Mutating a minibinder against a DUF4406 protein

Target, a DUF4406 domain-containing protein from Bacillota: MKKIFASLPMAGKSYAEIRKGQESLLRKAKDILGEPVELIESLFTDAPNGSAPLWYLARSLELLSSADYVIFADGWATARGCRIEHRCAVEYGIKILGEEG

Starting binder, a 92-residue minibinder: SEEERRMEAQVRELVGVLRPIFRRVLAAESEEERNAALEEIRETLRKYRKKLPKDAYYAALDRFLELAARDEKESGDEHGAFARLRGMMIGR

Structure prediction before any mutation:
Amino acid sequence: MKKIFASLPMAGKSYAEIRKGQESLLRKAKDILGEPVELIESLFTDAPNGSAPLWYLARSLELLSSADYVIFADGWATARGCRIEHRCAVEYGIKILGEEG
Amino acid sequence: SEEERRMEAQVRELVGVLRPIFRRVLAAESEEERNAALEEIRETLRKYRKKLPKDAYYAALDRFLELAARDEKESGDEHGAFARLRGMMIGR
Repeated sequence: MKKIFASLPMAGKSYAEIRKGQESLLRKAKDILGEPVELIESLFTDAPNGSAPLWYLARSLELLSSADYVIFADGWATARGCRIEHRCAVEYGIKILGEEG
Repeated sequence: SEEERRMEAQVRELVGVLRPIFRRVLAAESEEERNAALEEIRETLRKYRKKLPKDAYYAALDRFLELAARDEKESGDEHGAFARLRGMMIGR
């Protein structure tokens, strides 16, 4: 199955809201690709005490590096983490669904 | 439904374990005590992530964070206990 990294704004959202957004992006990815897809699990709940947001980003980038495709939510450019993930996908050649048609 | 009751019971179980530990974070008199209680929360989260279905686990975390924020406000804590808790659980 194709592994999908879903990038979406997370600030101020509950886990339920984030998971709903990830599920929506996964359905969109399936529709674009026309084949089975699976979501890369990217919600971390076990960061060391005192971890900075950069720690989470580093973990997200590790997962992004293993993705077959990345898909970005509407409004992604408003979120720092999404902007960095997007730049990395572009610069390192990870295919972005929905941007090339 | 039976599925809904099972999920509610699982949420209550995890929240019931986490909330008293967070109250010890709020009551801590030293950074050493605070860090130890926070680490206990981290270990509990690792255990239950493997034990519970994802939906129940994340629902419990959402509920726990709501209650932890209220407990911090009622305690008058000024050590940033809730911010530190969130830093362990939500990022980037």

The target site includes a loop from Glu41 to Asn49, a patch around Tyr15 and Arg19, and a surface formed by Met10, Tyr56, Leu57 and Glu85. The binder meets it with helices 2, 3 and 4 and its C-terminal tail. All structures and binding changes here come from computer prediction, not from experiment. Each round is compared with the baseline, the best design so far.

Round 1. Binder Leu61, in helix 3, packs against target Tyr15 and Thr45. What does Leu61→Phe do?

Result: Predicted affinity decreases sharply, and no reliable binding pose emerges. The rigid ring may be too large for the space that leucine fills.

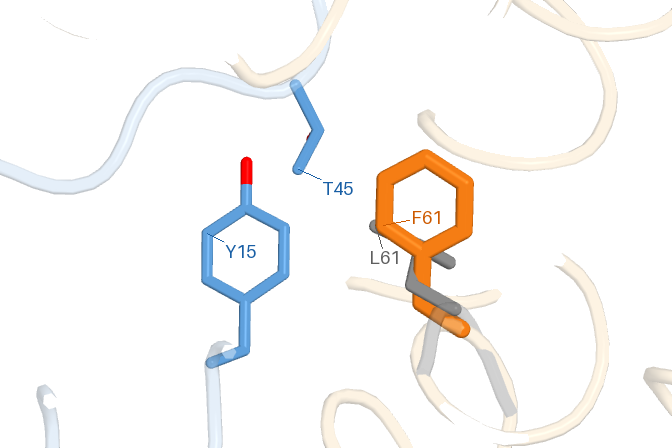
Leu61→Phe beside target Tyr15 and Thr45, with the old side chain gray, the new one orange and target residues blue. The close-ups each come from a single predicted structure, whose polar contacts are dashed; some don't hold up in repeat predictions, and the text doesn't count them.

Round 2. Binder Tyr58, also in helix 3, rests against target Tyr15, Arg19 and Leu43 and hydrogen-bonds to the Leu43 backbone. How does Tyr58→Gln fare?

Result: The variant scores far below the baseline, and its placement is uncertain. Glutamine can form hydrogen bonds but probably cannot replace the ring's broad packing surface.

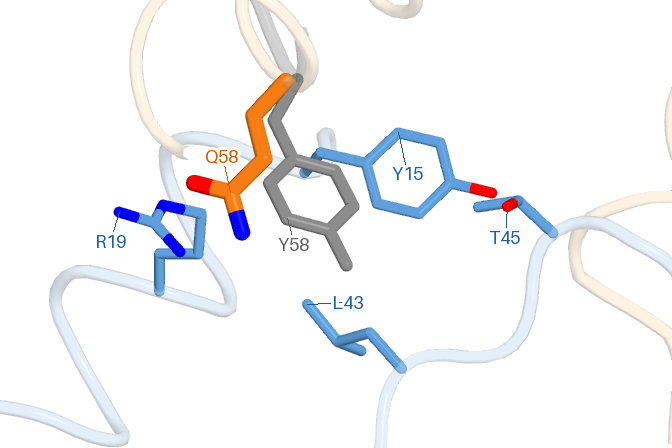
Tyr58→Gln overlaid on the baseline pose, with target Tyr15, Arg19, Leu43 and Thr45.

Round 3. Binder Asp55, in helix 3, forms a salt bridge with target Arg19. What follows from Asp55→Asn?

Result: A weaker binder is expected. Asparagine still hydrogen-bonds to Arg19, while binder Leu65 gains contact with target Tyr15 and binder Met88 loses its packing against target Asn49. Since the two side chains are similar in shape, the negative charge probably matters.

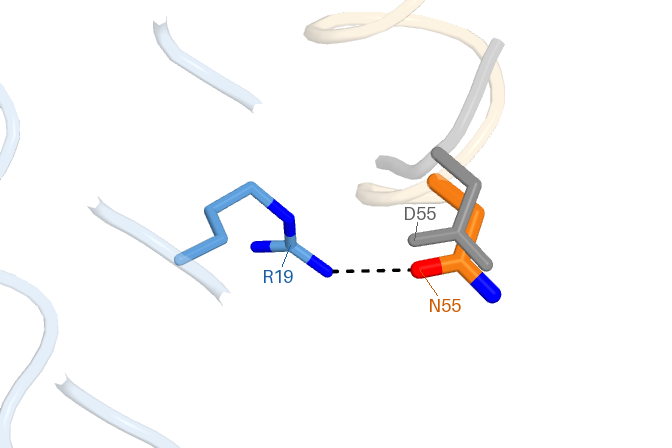
Asp55→Asn with target Arg19.

Round 4. Binder Arg42, in helix 2, lies along target Asp46, Ala47 and Pro48, hydrogen-bonding to the backbone of the first two. What is the effect of Arg42→Trp?

Result: The mutation is expected to reduce affinity. Tryptophan contacts target Asp46, Ala47 and Asn49 without those hydrogen bonds, and binder Arg46 and Arg49 lose their salt bridges. Its bulk may unsettle the fit of helix 2 against the loop.

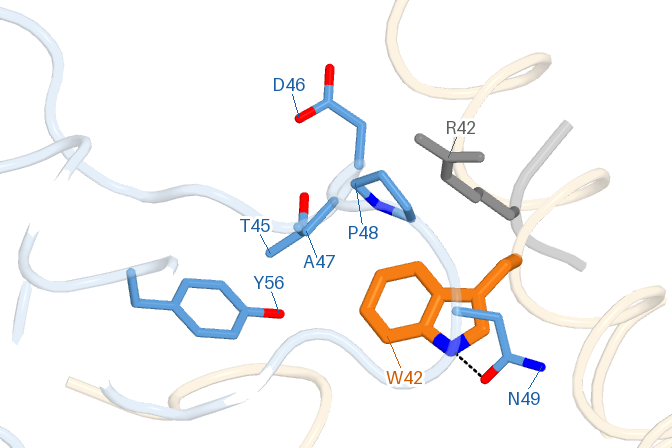
Arg42→Trp along the target loop from Thr45 to Asn49.

Round 5. Binder Asp62, in helix 3, touches target Ser14 and Tyr15 and hydrogen-bonds to the backbone of Tyr15 and Ala16. What happens with Asp62→Glu?

Result: Predicted affinity decreases steeply, leaving no dependable pose. Aspartate appears to cap the exposed backbone NH groups at the start of a target helix, and an extra carbon may put the carboxylate out of position.

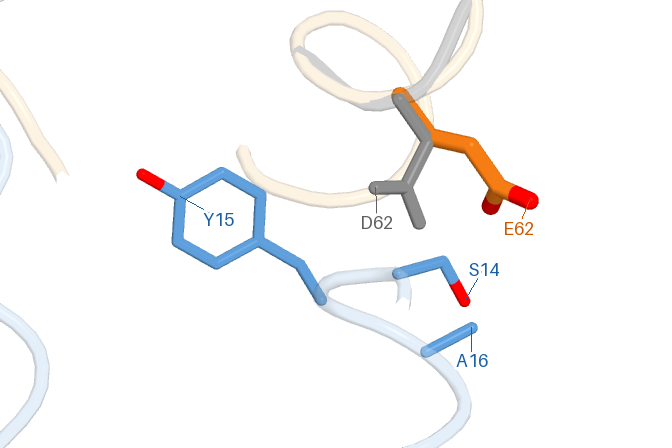
Asp62→Glu overlaid on the baseline pose, with target Ser14, Tyr15 and Ala16.

Round 6. Arg92, the binder's C-terminal residue, packs against target Met10, Tyr56, Leu57 and Glu85 and forms a salt bridge with Glu85. How does Arg92→Ile compare?

Result: This is expected to be a much weaker binder, and the complex cannot be modelled with confidence. Isoleucine is hydrophobic like much of this surface, but it likely lacks the reach and charge needed to engage Glu85.

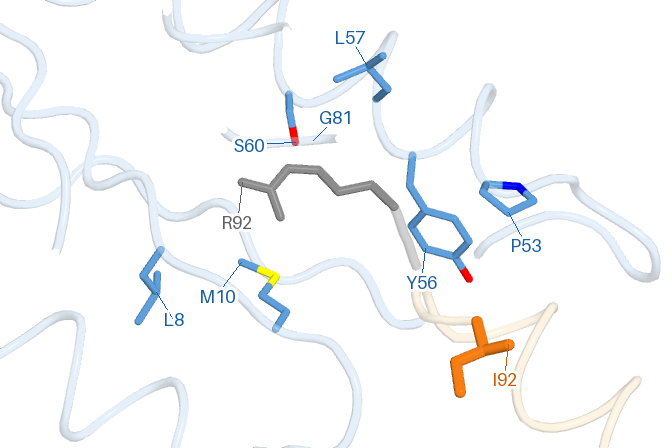
Arg92→Ile overlaid on the baseline pose, with target residues including Met10, Tyr56 and Leu57.

Round 7. Binder Arg46, in helix 2, forms a salt bridge with target Asp46, and binder Leu61 contacts target Tyr15 and Thr45. What do Arg46→Lys and Leu61→Trp do together?

Result: The pair scores far below the baseline and yields no trustworthy pose. Crowding by tryptophan would fit the phenylalanine result, though the lysine may also contribute.

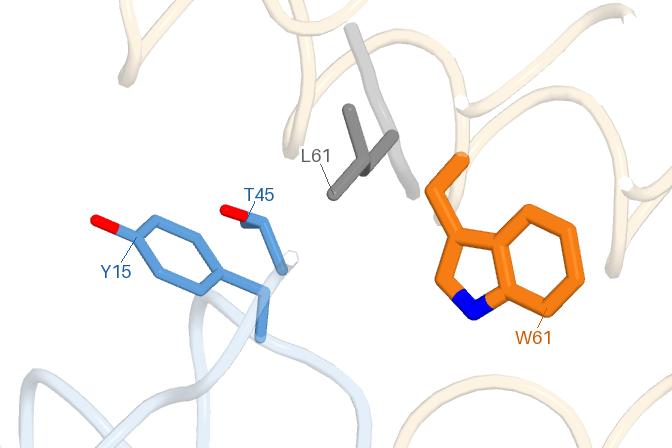
Leu61→Trp with target Tyr15 and Thr45.

Round 8. Binder Asn35, in helix 2, hydrogen-bonds to target Asn49. What if Asn35→Lys accompanies Leu61→Tyr, the position facing target Tyr15 and Thr45?

Result: A large decrease in affinity is predicted, with no settled pose. The lysine's share is unknown, but every aromatic variant at position 61 fares similarly, which points to a tight space.

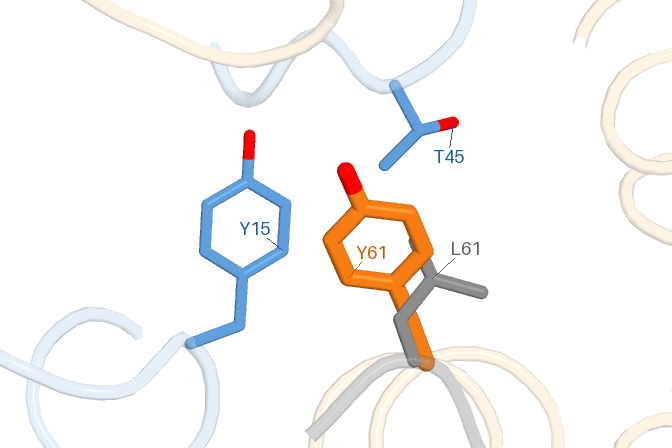
Leu61→Tyr with target Tyr15 and Thr45.

Round 9. Binder Leu45, in helix 2, only grazes target Thr45. What comes of Leu45→Lys?

Result: Predicted affinity increases, and Lys45 joins the baseline. It hydrogen-bonds to the backbone of target Thr45, which leucine's side chain cannot do, and the nearby acidic loop may welcome its charge. Other contacts shift too: binder Arg92 gains a hydrogen bond to target Ser7, binder Arg49 loses its salt bridge to target Glu41, and binder Lys54 now lies near the like charge of target Arg19.

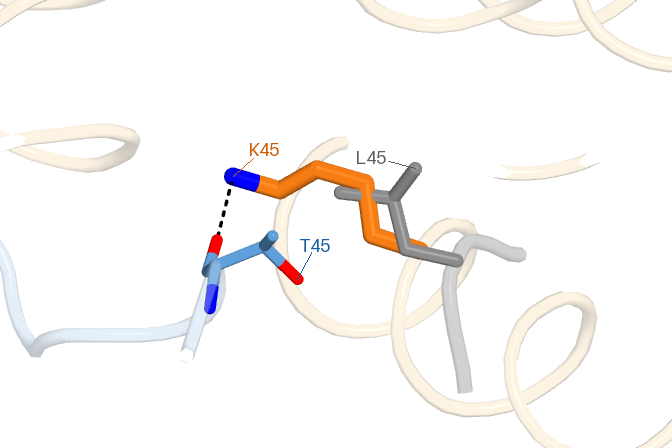
Leu45→Lys with target Thr45.

Round 10. Binder Arg84, in helix 4, brushes target Asn49, while Gly91 in the binder's tail lightly touches target Ala52, Pro53 and Tyr56. How do Arg84→Lys and Gly91→Arg fare?

Result: Together they are expected to reduce affinity. Lys84 makes no lasting target contact. Arg91 packs against target Pro53 and Tyr56, but neighboring Arg92 loses its hydrogen bonds to target Ser7 and the Leu8 backbone. The tail may be displaced, although neither mutation is tested alone.

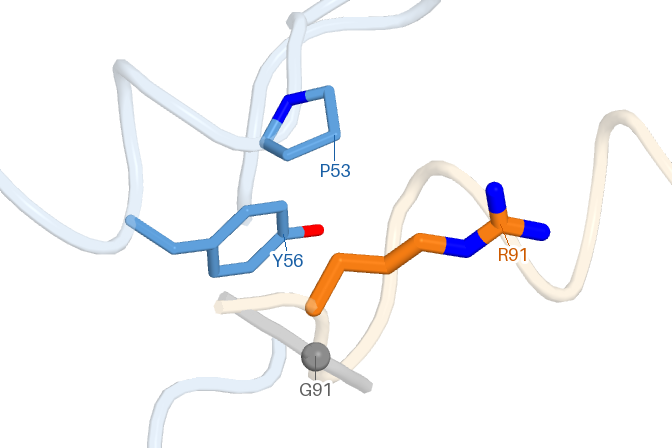
Gly91→Arg with target Pro53 and Tyr56.

Round 11. Binder Asp62 accepts hydrogen bonds from the backbone of target Tyr15 and Ala16. What does Asp62→Asn do?

Result: The design scores far below the baseline, with no credible pose. Glutamate keeps the charge and asparagine keeps the length, so this position seems to need both.

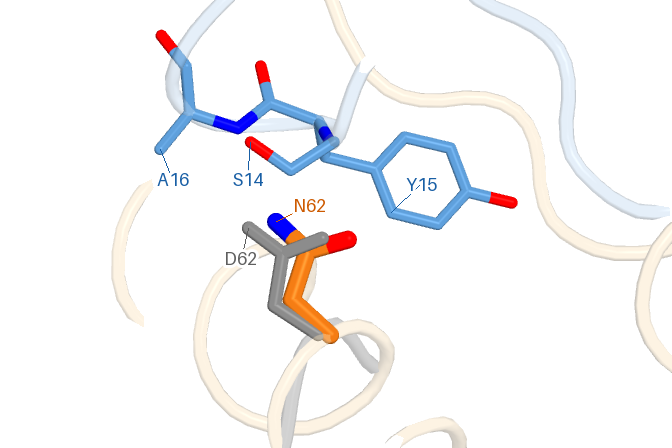
Asp62→Asn overlaid on the baseline pose, with target Ser14, Tyr15 and Ala16.

Round 12. Binder Arg42 runs along target Asp46 to Pro48 and hydrogen-bonds to the Asp46 backbone, while binder Lys45 bonds to the backbone of target Thr45. What follows from Arg42→Gln with Lys45→Asp?

Result: Predicted affinity decreases greatly. Gln42 hydrogen-bonds to the target's Ala47 backbone and Asp45 to its Thr45, but binder Arg46 loses its packing and salt bridge with target Asp46. Removing two positive charges and adding a negative one probably suits this acidic loop poorly.

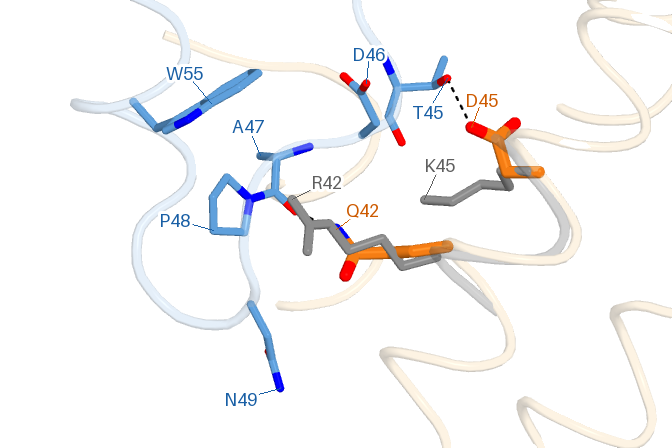
Arg42→Gln and Lys45→Asp along the target loop from Thr45 to Asn49.

Round 13. Binder Asn35 hydrogen-bonds to target Asn49, and His79, in a binder loop, has no consistent target contact. What is the effect of Asn35→Asp with His79→Asn?

Result: The pair is expected to enhance affinity, and both mutations enter the baseline. Asp35 keeps the hydrogen bond to Asn49, and Asn79 likewise makes no consistent contact. A carboxylate could be a better acceptor, but the contacts do not explain the gain or show which mutation supplies it.

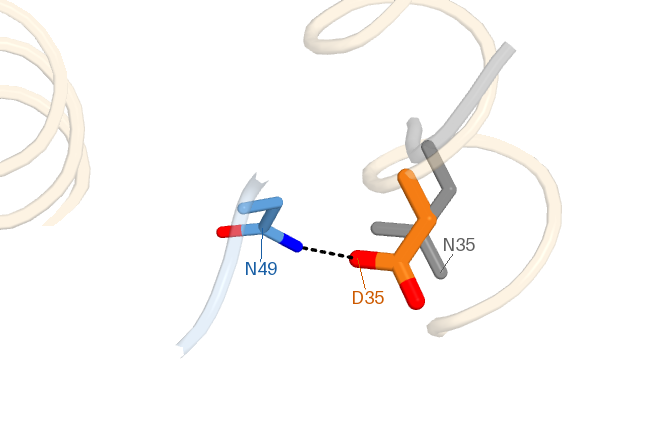
Asn35→Asp with target Asn49.

Round 14. Binder Arg42 still lies against target Asp46, Ala47 and Pro48. How does Arg42→Gln fare alone?

Result: It is expected to be a weaker binder. Glutamine touches target Asp46 and hydrogen-bonds to the backbone of Thr45 and Ala47, but like tryptophan it lacks the charge and the Pro48 contact, which may explain both losses. The drop is smaller than in round 12, suggesting that Lys45→Asp adds a penalty there, though the baselines differ.

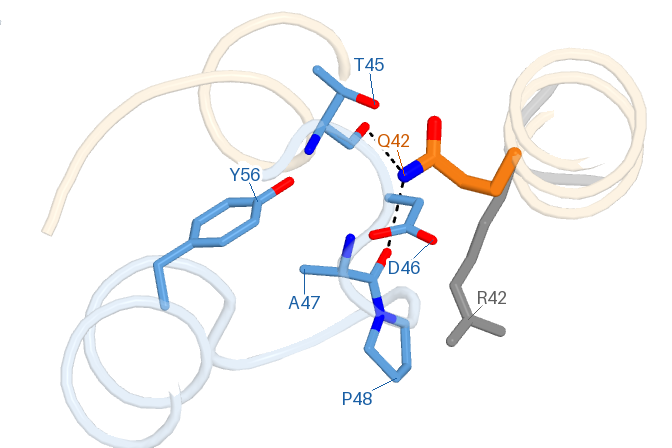
Arg42→Gln with target Thr45, Asp46, Ala47 and Pro48.

Round 15. Binder Lys54, in helix 3, packs against target Glu41 and sits near target Arg19. What happens with Lys54→Gln?

Result: The variant scores below the baseline. Glutamine hydrogen-bonds to Arg19 but gives up the Glu41 contact. Lysine's attraction to Glu41 may outweigh any repulsion from Arg19.

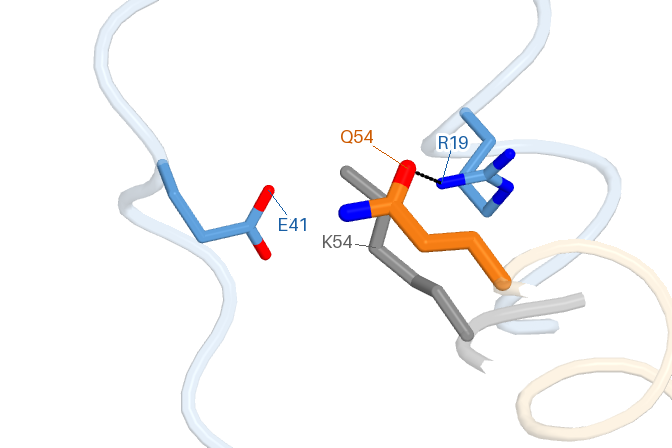
Lys54→Gln with target Arg19 and Glu41.

Round 16. Binder Lys54 rests against target Glu41. How does Lys54→Tyr compare?

Result: A much weaker binder is predicted. Tyrosine packs against both Arg19 and Glu41 on the target, while binder Arg86 loses its hydrogen bond to the target's Lys13 backbone. Packing apparently cannot replace the positive charge, though the contacts leave the size of the drop unexplained.

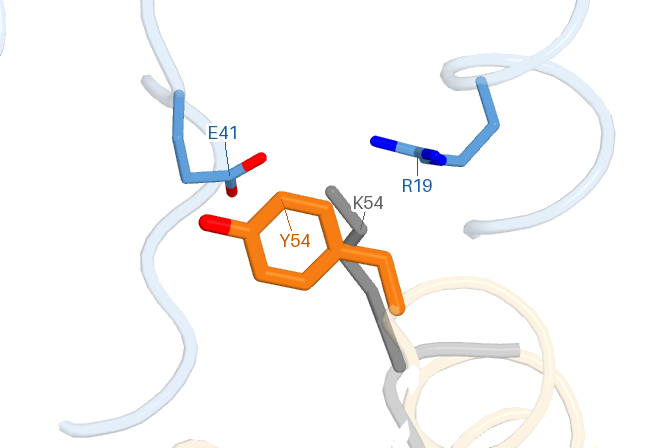
Lys54→Tyr with target Arg19 and Glu41.

The best design is the one from round 13, carrying Asn35→Asp, Leu45→Lys and His79→Asn. It scores far above the starting binder, and its interface is modelled with confidence.

Final binder: SEEERRMEAQVRELVGVLRPIFRRVLAAESEEERDAALEEIRETKRKYRKKLPKDAYYAALDRFLELAARDEKESGDENGAFARLRGMMIGR

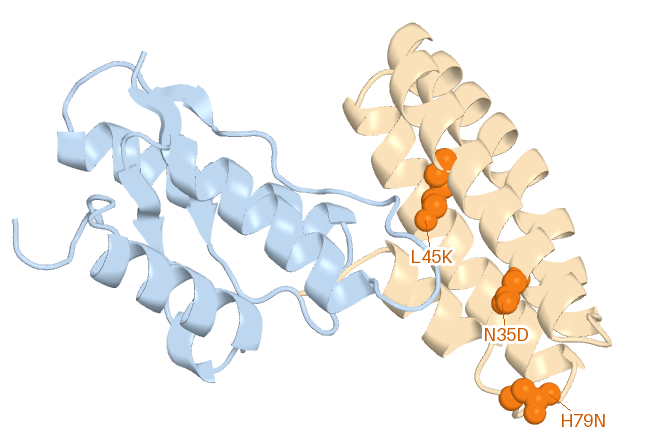
The final complex, with the target pale blue, the binder pale orange and side chains that differ from the start as orange spheres.

Against this target, the predictions favor a closely fitted helix 3: Tyr58 spanning target Tyr15, Arg19 and Leu43, a compact Leu61 beside target Tyr15 and Thr45, and a short, charged Asp62 at the backbone of target Tyr15 and Ala16. They favor complementary charges nearby, with binder Asp55 facing target Arg19 and binder Lys54 facing target Glu41.

Along the target's acidic loop, they favor long, positive side chains, notably binder Arg42 and Lys45, with Arg46 supplying a salt bridge to target Asp46. In the binder's tail, they favor Arg92 reaching target Glu85. Binder Asp35 and Asn79 are supported only as a pair. The changes to avoid are aromatic rings at binder positions 42, 54 and 61, loss of the ring at 58, a longer side chain at 62, and removal of the charge at 42, 54, 55, 62 or 92, even when the replacement makes new contacts.